The surface this nanobody covers on its target, a YkgJ family cysteine cluster protein from Cyanobacteriota, is mostly helical, with loops contributing a few residues. It mixes many acidic side chains with aromatic and aliphatic ones.

Target sequence: MATWQCVKQCGACCHLDPADRPDLGEYLSSEELMLYLSMVGEDGWCINFDHNTRQCQIYDDRPRFCRVQPDIFQDMYGIEADEVNDFAIDCCRQQIEGVYGDRSLEMLRFDREIGL

Starting nanobody: EVQLVESGGGLVQAGGSLRLSCAASGFTFRFSPMGWYRQAPGKQRVVVASIFSSGRANYPDSVKGRFTISRDNAKNTVYLQMNSLKPEDTAVYYCAKSDLRPGFFRKHWGQGTQVTVSS

Predicted complex (target, then binder):
């Protein structure tokens, strides 16, 4: 049974390009949306993402929309606590596919780390 | 482009069974949650089964124990086995694919297949 984990040095969730996310306003408050947009770099990546280390430089202080937690997911997306694991796995796989591809090393590492 | 083609609907007597199929193309099937919805005349479209990429399925109480969703990733196909059918199950049944990228939560729908359960 696969268990969601944040895979270090993946980086997919830090690809913030709004062109890939037209529905942000449905899930973010106006204040959160302004914060989100302020974090988008010219290349579509979060300004806090360090491409050399492939890590978020503000990981412990991330906005709630960057966190995988049951209470946040229930509030933002309306999913039940017992569905968070499978929901997060599917979200991450689709995000990694969109950023790196379905046959990328990042996908392989993710699947391996969650027990596939 | 996402394409979902339902089949297997028809007329069946109460207590009978049907198996619906949904052939999918235009996306990476194994990464997508899938679902079956139904819409009776004059009613809202409602979920009757959903399945995550992991194979974990969910059902509302109205069909739990009678309906089974399954997926075959090698054939890019999702199925709905419907047993012990009741006249109340009469509806158009739609296959659905979910996009679950944060900020891009979409459902894609098939054209639907009619299921009619006679008493």
């Amino acid at each position: 049974m696969a268990t969601w984990q944040c895979v270090k040095q993946c980086g997919a969730c830090c690809h913030l390009d709004p062109a890939d996310r037209p529905d942000l306003g449905e899930y973010l408050s106006s204040e959160e949306l302004m914060l989100y947009l302020s974090m988008v770099g010219e290349d579509g990546w979060c300004i806090n993402f360090d491409h050399n280390t492939r890590q978020c430089q503000i990981y412990d202080d991330r906005p709630r929309f960057c966190r995988v937690q049951p209470d946040i997911f229930q509030d933002m997306y309306g999913i039940e606590a017992d569905e968070v694991n499978d929901f997060a796995i599917d979200c991450c796989r689709q995000q990694i596919e969109g950023v790196y591809g379905d046959r990328s090393l990042e996908m392989l590492r993710f699947d391996r780390e969650i027990g596939l | 482009e996402v394409q979902l083609v339902e089949s297997g609907g028809g007329l069946v007597q109460a207590g009978g069974s049907l198996r619906l199929s949904c052939a999918a193309s235009g996306f990476t099937f194994r990464f997508s949650p899938m679902g079956w919805y139904r819409q009776a005349p004059g009613k809202q479209r409602v979920v009757v089964a959903s399945i995550f990429s992991s194979g974990r399925a969910n059902y509302p109480d109205s069909v739990k124990g009678r309906f089974t969703i399954s997926r075959d990733n090698a054939k890019n196909t999702v199925y709905l086995q419907m047993n012990s059918l009741k006249p109340e199950d009469t509806a158009v049944y739609y296959c659905a694919k979910s996009d679950l990228r944060p900020g891009f939560f979409r459902k894609h729908w098939g054209q639907g297949t009619q299921v009619t359960v006679s008493s």

All structures and binding outcomes here are computational estimates, and none has been measured. Numbering runs sequentially along each chain, without an antibody scheme. Mutations are always in the binder, and the residues they contact are the target's. Each design is made from and compared with the running best, initially the starting nanobody.

In CDR2, Arg56 forms salt bridges with target Asp82 and Asp86, while in CDR3 the Pro102 backbone hydrogen-bonds to Arg21. What's the effect of R56Q/P102Q on binding?

Prediction: Negative, and strongly so. No reliable pose emerges. Losing a positive charge beside two aspartates may contribute, but the two mutations cannot be separated.

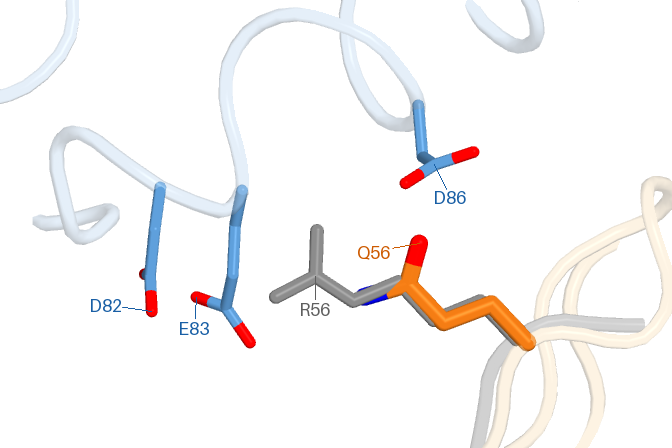
R56Q laid onto the earlier pose, with the old side chain gray, the new one orange, and target Asp82, Glu83 and Asp86 blue. In every panel, a dashed line is a polar contact in that particular model; the text goes by what most predictions agree on, which may be fewer bonds.

Gly103 in CDR3 makes a backbone-to-backbone hydrogen bond with target Asp23. Does G103L reduce binding?

Prediction: No, it increases it. Leucine nestles against target Leu24, Tyr27, Tyr36 and Tyr77, probably filling a hydrophobic pocket that glycine leaves empty. G103L is carried forward.

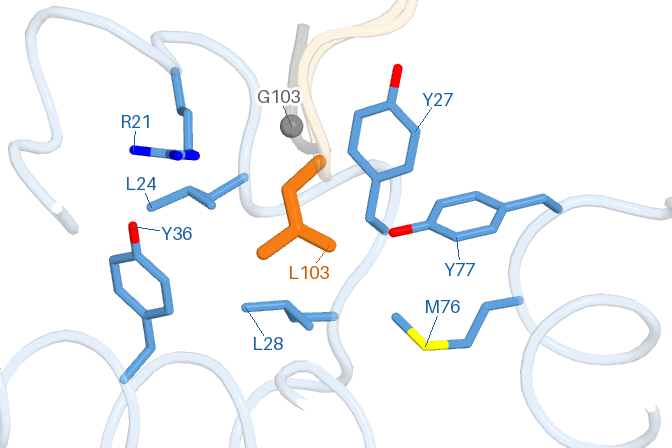
G103L among target Leu24, Tyr27, Tyr36 and Tyr77.

Binder Pro102 contacts Arg21 and Gln95, and Phe104 rests on Arg21 and Pro22. Is binding lost with P102N/F104R?

Prediction: Yes, binding declines. Asn102 hydrogen-bonds to Arg21 and Gln95, and Arg104 to Asp20 and Tyr27. These bonds may not repay the loss of proline's rigidity and phenylalanine's ring.

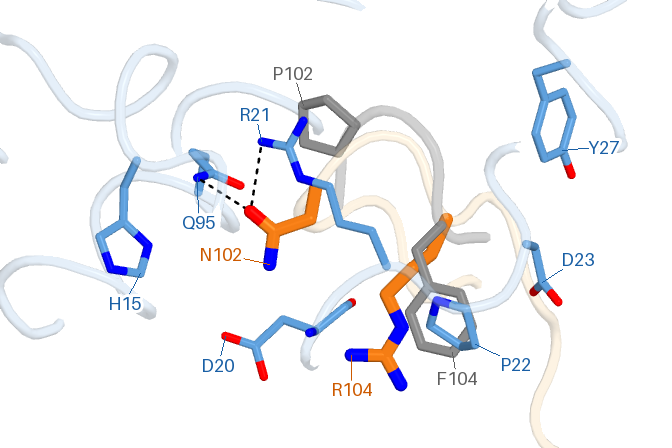
P102N/F104R near target Asp20, Arg21, Pro22 and Gln95.

Arg30 in CDR1 sits near the like-charged target Arg93, and Phe52 in CDR2 lies across Glu83, Asp86 and Phe87. What's the effect of R30Y/F52R?

Prediction: Negative. Tyr30 only grazes Arg93. Arg52 gains a salt bridge to Asp90 but leaves Glu83 and Phe87, suggesting that charge may be a poor substitute for aromatic packing here.

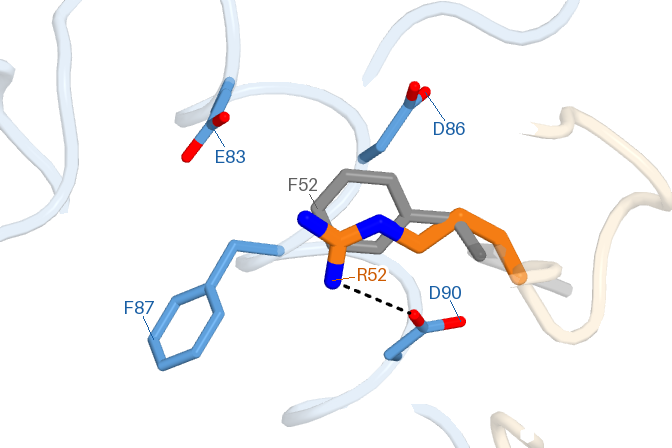
F52R beside target Glu83, Asp86, Phe87 and Asp90.

Binder Arg56 pairs with Asp82 and Asp86, while Leu103 occupies the tyrosine-lined pocket. Does R56H/L103M reduce binding?

Prediction: No, binding holds. His56 hydrogen-bonds to Asp86 without the salt bridges, and Met103 reaches Leu28, Phe65 and Met76 while leaving Tyr77. A loss and a gain may cancel. Neither mutation is kept.

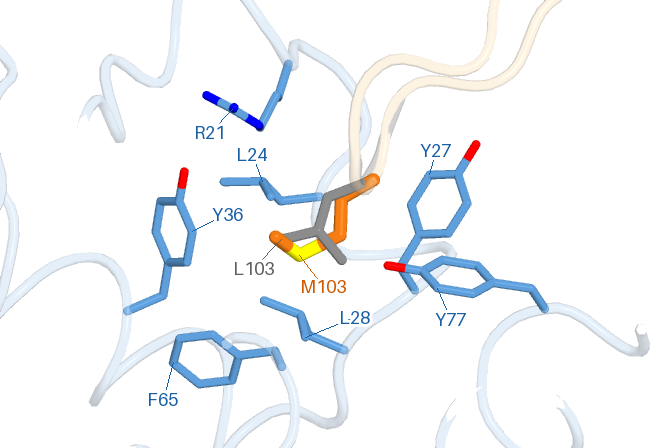
L103M among target Leu24, Tyr27, Leu28, Tyr36 and Phe65.

Ser53 in CDR2 hydrogen-bonds to target Asp90. Arg101 in CDR3 pairs with Asp20 and touches Gln94 and Gln95. Is binding lost with S53E/R101P?

Prediction: Yes, binding declines sharply. The complex cannot be modelled with confidence. Glutamate could repel Asp90, and proline could distort CDR3.

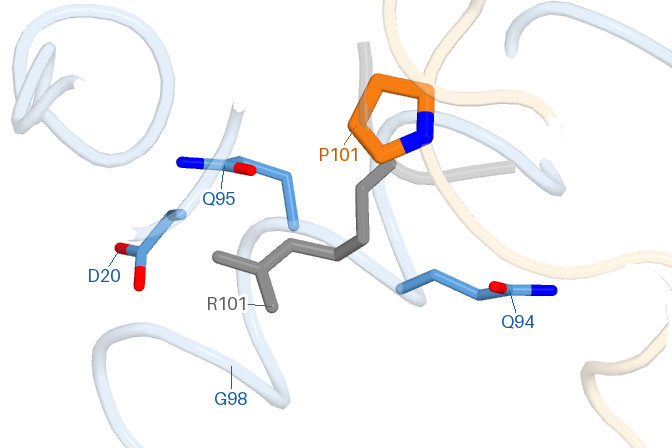
R101P laid onto the earlier pose, near target Asp20, Gln94 and Gln95.

Thr28 in CDR1 hydrogen-bonds to target Glu97, and the backbone of Ser98 in CDR3 to Gln94. What's the effect of T28N/S98P?

Prediction: Negative. Both bonds disappear, leaving Asn28 just brushing Asp102 and Pro98 just brushing Gln94. Binder Phe31 also loses its bond to Gln94, so the disturbance appears to spread.

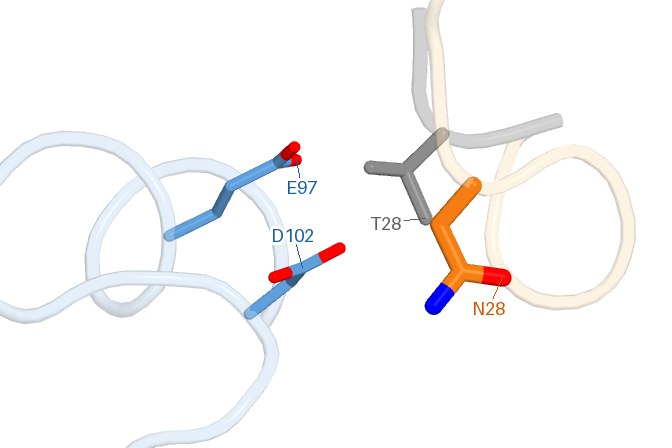
T28N near target Glu97 and Asp102.

Phe31 in CDR1 lies against target Arg93, Glu97, Asp102 and Met107, and Ser54 in CDR2 hydrogen-bonds to Asp86. Does F31R/S54M reduce binding?

Prediction: No, binding holds. Arg31 forms salt bridges with Asp102 and Asp111 but sits near the positive Arg93. Met54 trades the hydrogen bond for contact with Leu116. These exchanges plausibly balance, and the running best stands.

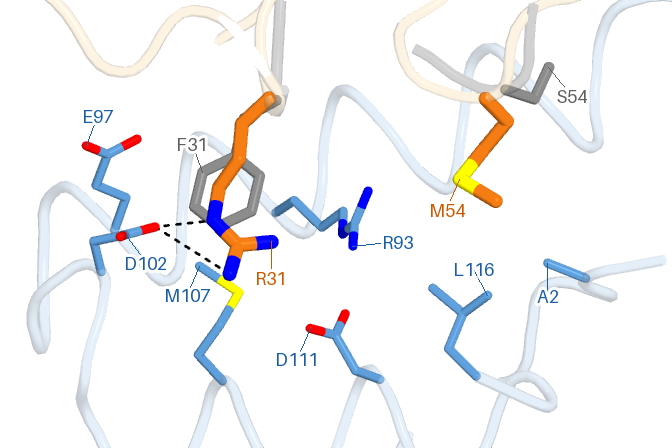
F31R/S54M with target Arg93, Asp102, Asp111 and Leu116.

Binder Phe52 covers Glu83, Asp86 and Phe87, and Ser98 bonds to Gln94. Is binding lost with F52M/S98E?

Prediction: Yes, binding declines. Met52 shifts from Glu83 to Asp90, Glu98 hardly reaches Gln94, and binder Arg56 loses its salt bridge to Asp86. Any of these could contribute.

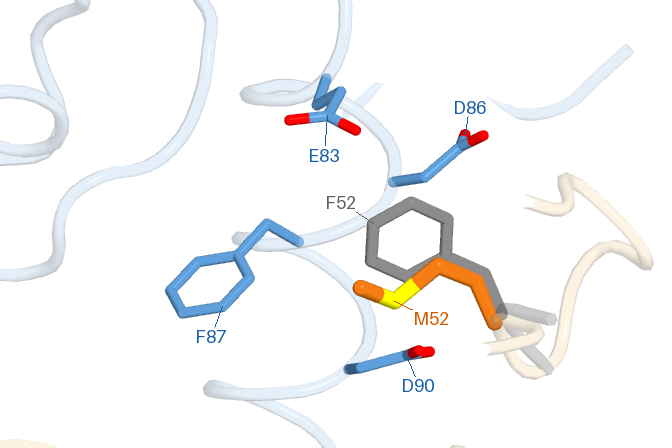
F52M beside target Glu83, Asp86, Phe87 and Asp90.

Binder Phe31 rests on the patch around Arg93 and Met107, and Phe52 on the helix bearing Glu83 and Phe87. What's the effect of F31L/F52Y?

Prediction: Positive. Leu31 keeps most of the old contacts, while Tyr52 retains the ring's packing and adds a hydrogen bond to Glu83. That bond is a plausible reason, though neither mutation is tested alone. Both join the running best.

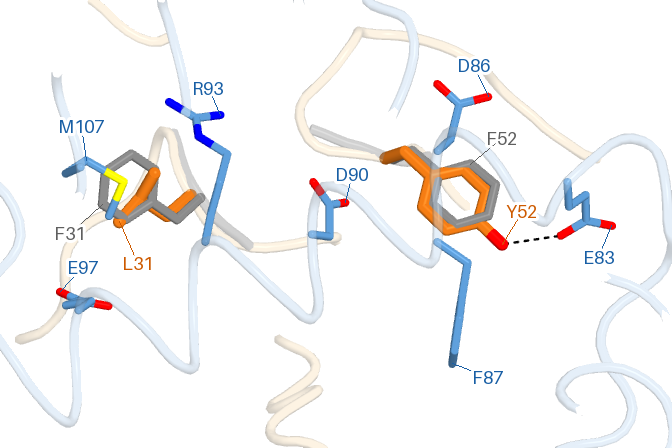
F31L/F52Y with target Glu83, Phe87, Arg93 and Met107.

Binder Thr28 hydrogen-bonds to Glu97 and touches Asp102, and Tyr52 now bonds to Glu83. Does T28H/Y52D reduce binding?

Prediction: Yes, it reduces it greatly. With no dependable pose, the explanation is tentative: Asp52 would remove the ring and bring negative charge close to target Glu83, Asp86 and Asp90.

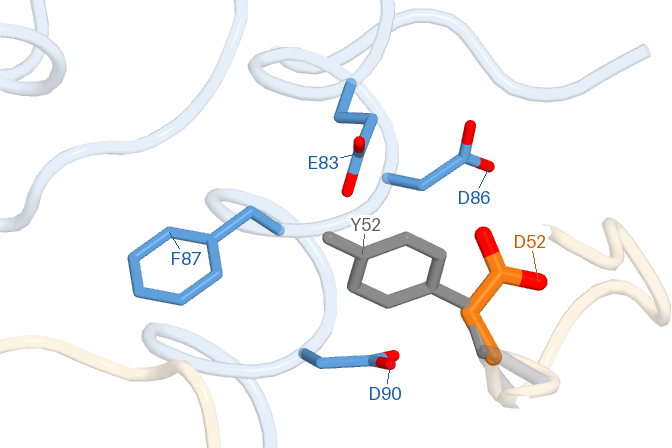
Y52D laid onto the earlier pose, beside target Glu83, Asp86, Phe87 and Asp90.

Binder Ser54 hydrogen-bonds to Asp86, and Phe105 in CDR3 touches Tyr77, Phe87 and Cys91. Is binding lost with S54T/F105Y?

Prediction: No, it's gained. Thr54 keeps the bond and adds packing against Asp86 and Ile89, perhaps through its extra methyl group. Tyr105 stays on Tyr77 and Phe87. Both mutations are carried forward.

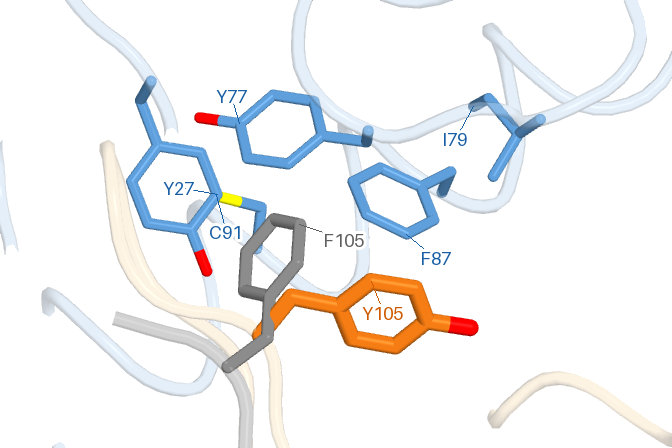
F105Y among target Tyr27, Tyr77, Phe87 and Cys91.

Asn58 in CDR2 touches target Glu83. Leu100 in CDR3 sits on Phe87, Asp90 and Cys91, its backbone bonded to Gln94. What's the effect of N58R/L100I?

Prediction: Neutral. Ile100 reproduces leucine's contacts. Arg58 adds salt bridges to Asp82 and Glu83, which may barely repay the cost of stripping water from the charges. Neither mutation is kept.

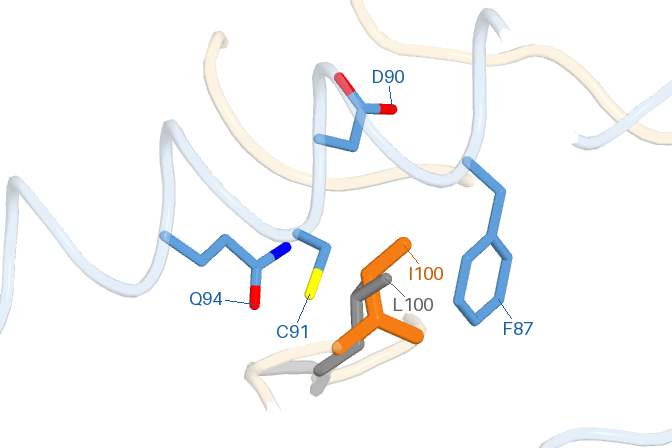
L100I against target Phe87, Asp90, Cys91 and Gln94.

Binder Ser98 bonds to Gln94 through its backbone, and Tyr105 leans on Tyr77 and Phe87. Does S98E/Y105L reduce binding?

Prediction: No, binding holds. This time Glu98 keeps the backbone bond, and Leu105 covers the same aromatic pair, suggesting that position 105 needs no ring. The running best is unchanged.

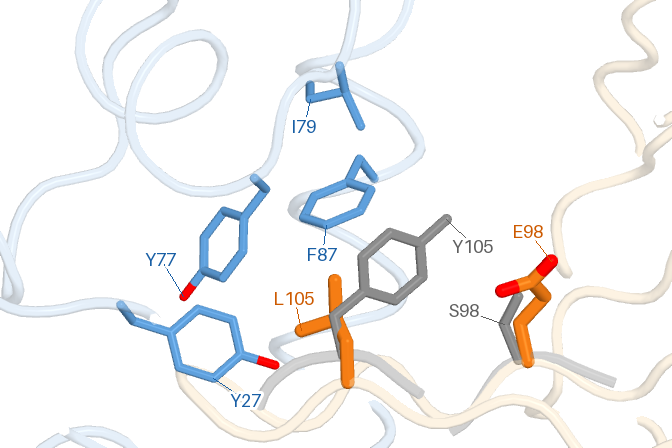
S98E/Y105L with target Tyr27, Tyr77, Ile79 and Phe87.

Binder Leu100 still rests on Phe87, Asp90 and Cys91. Is binding lost with L100I alone?

Prediction: No, it's preserved. Isoleucine meets the same residues, so this patch seems to accept either branching pattern. The running best retains leucine.

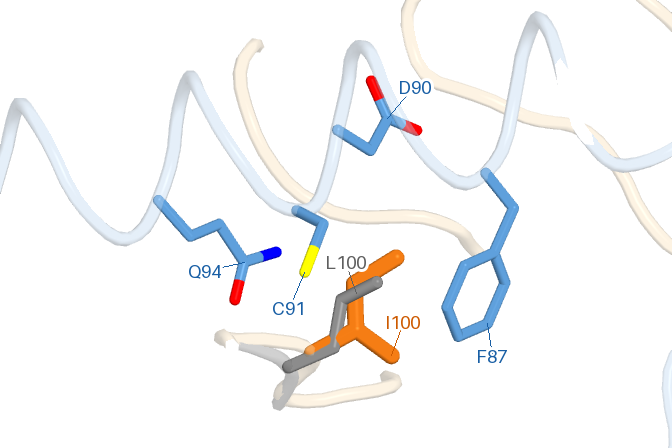
L100I beside target Phe87, Asp90, Cys91 and Gln94.

Binder Leu100 and Tyr105 both touch Phe87, and Tyr105 also touches Tyr77. What's the effect of L100I/Y105F?

Prediction: Neutral. Ile100 packs as before, while Phe105 keeps only a backbone bond to Tyr27. Since L100I alone is also neutral, the hydroxyl at 105 seems dispensable, pointing to S54T as the likelier source of the earlier gain. The running best stands.

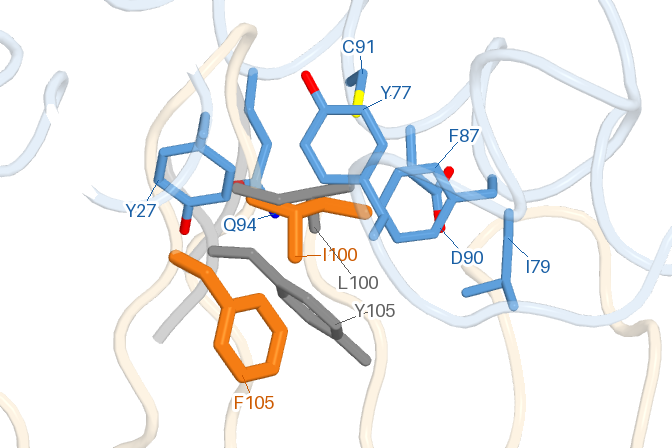
L100I/Y105F with target Tyr27, Tyr77, Phe87 and Cys91.

Binder Tyr105 contacts Tyr27, Tyr77 and Phe87, and its neighbor Arg106 forms salt bridges with Asp23 and Glu26. Does Y105W/R106A reduce binding?

Prediction: Yes, it reduces it. Trp105 touches only Phe87, and Ala106 makes no lasting contact. Tryptophan's bulk, the missing charge or both may be responsible.

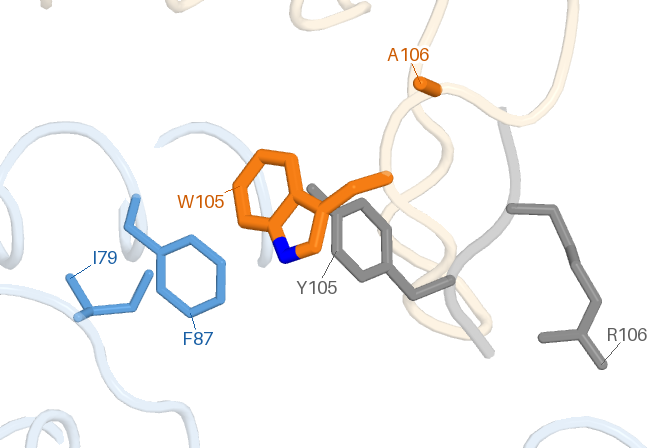
Y105W/R106A near target Ile79 and Phe87, with the old binder laid onto the new pose.

Binder Thr54 bonds to Asp86 and touches Ile89, while Leu103 now contacts Leu24, Tyr27, Leu28, Tyr36, Phe65 and Met76. Is binding lost with T54L/L103A?

Prediction: Yes, binding declines. Leu54 touches Ile89 and Leu116 but loses the hydrogen bond, and Ala103 retains only a backbone bond to Tyr77. Emptying the pocket is a likely cost, consistent with the gain from G103L.

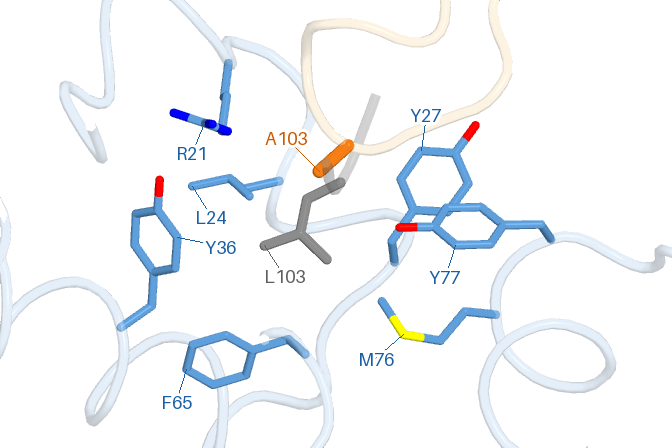
L103A among target Leu24, Tyr27, Tyr36, Phe65 and Met76.

Binder Arg30 lies near Arg93 and bonds to the Asp102 backbone, and Tyr105 rests on Tyr77 and Phe87. What's the effect of R30H/Y105L?

Prediction: Neutral. His30 hydrogen-bonds to Asp102 and Leu105 preserves the packing, so each seems an adequate stand-in. Neither is carried forward.

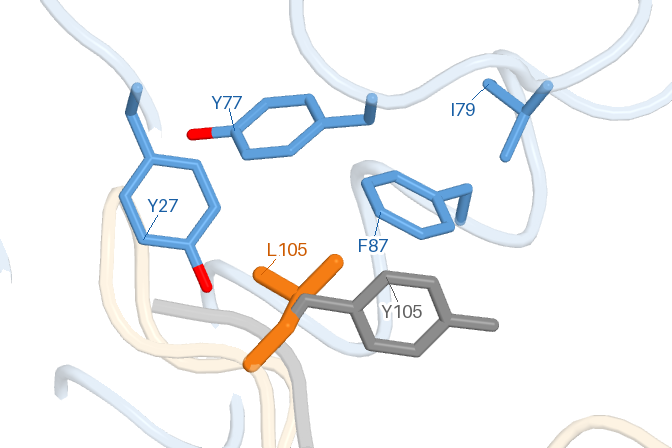
Y105L near target Tyr27, Tyr77, Ile79 and Phe87.

The overall best design carries F31L/F52Y/S54T/G103L/F105Y. It is predicted to bind far better than the starting nanobody, with a confidently modelled interface.

Final sequence: EVQLVESGGGLVQAGGSLRLSCAASGFTFRLSPMGWYRQAPGKQRVVVASIYSTGRANYPDSVKGRFTISRDNAKNTVYLQMNSLKPEDTAVYYCAKSDLRPLFYRKHWGQGTQVTVSS

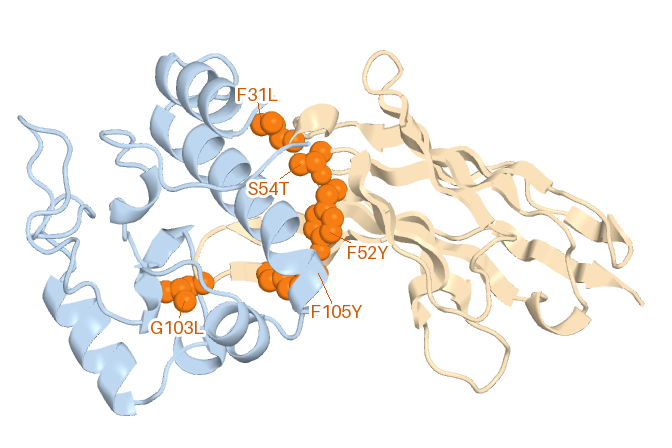
The final complex, with the target pale blue, the binder pale orange and the mutated side chains as orange spheres.

The predictions favor a sizeable hydrophobic side chain at binder position 103, leucine or perhaps methionine, in the pocket around target Leu24, Tyr27 and Tyr36. Around target Phe87, they favor an aromatic ring at 52, with tyrosine also bonding to Glu83, and accept leucine or isoleucine at 100 and tyrosine, phenylalanine or leucine at 105. Leucine suffices at 31.

Facing the target's acidic residues, they favor small hydroxyl side chains at binder Thr28, Ser53 and Thr54, along with Arg56 and Arg106, although extra salt bridges bring no clear gain. Backbone bonds to target Gln94 appear worth preserving. Judging mostly from paired mutations, the predictions discourage acidic residues at 52 or 53, new prolines at 98 or 101, replacing Pro102, and shrinking the side chain at 103.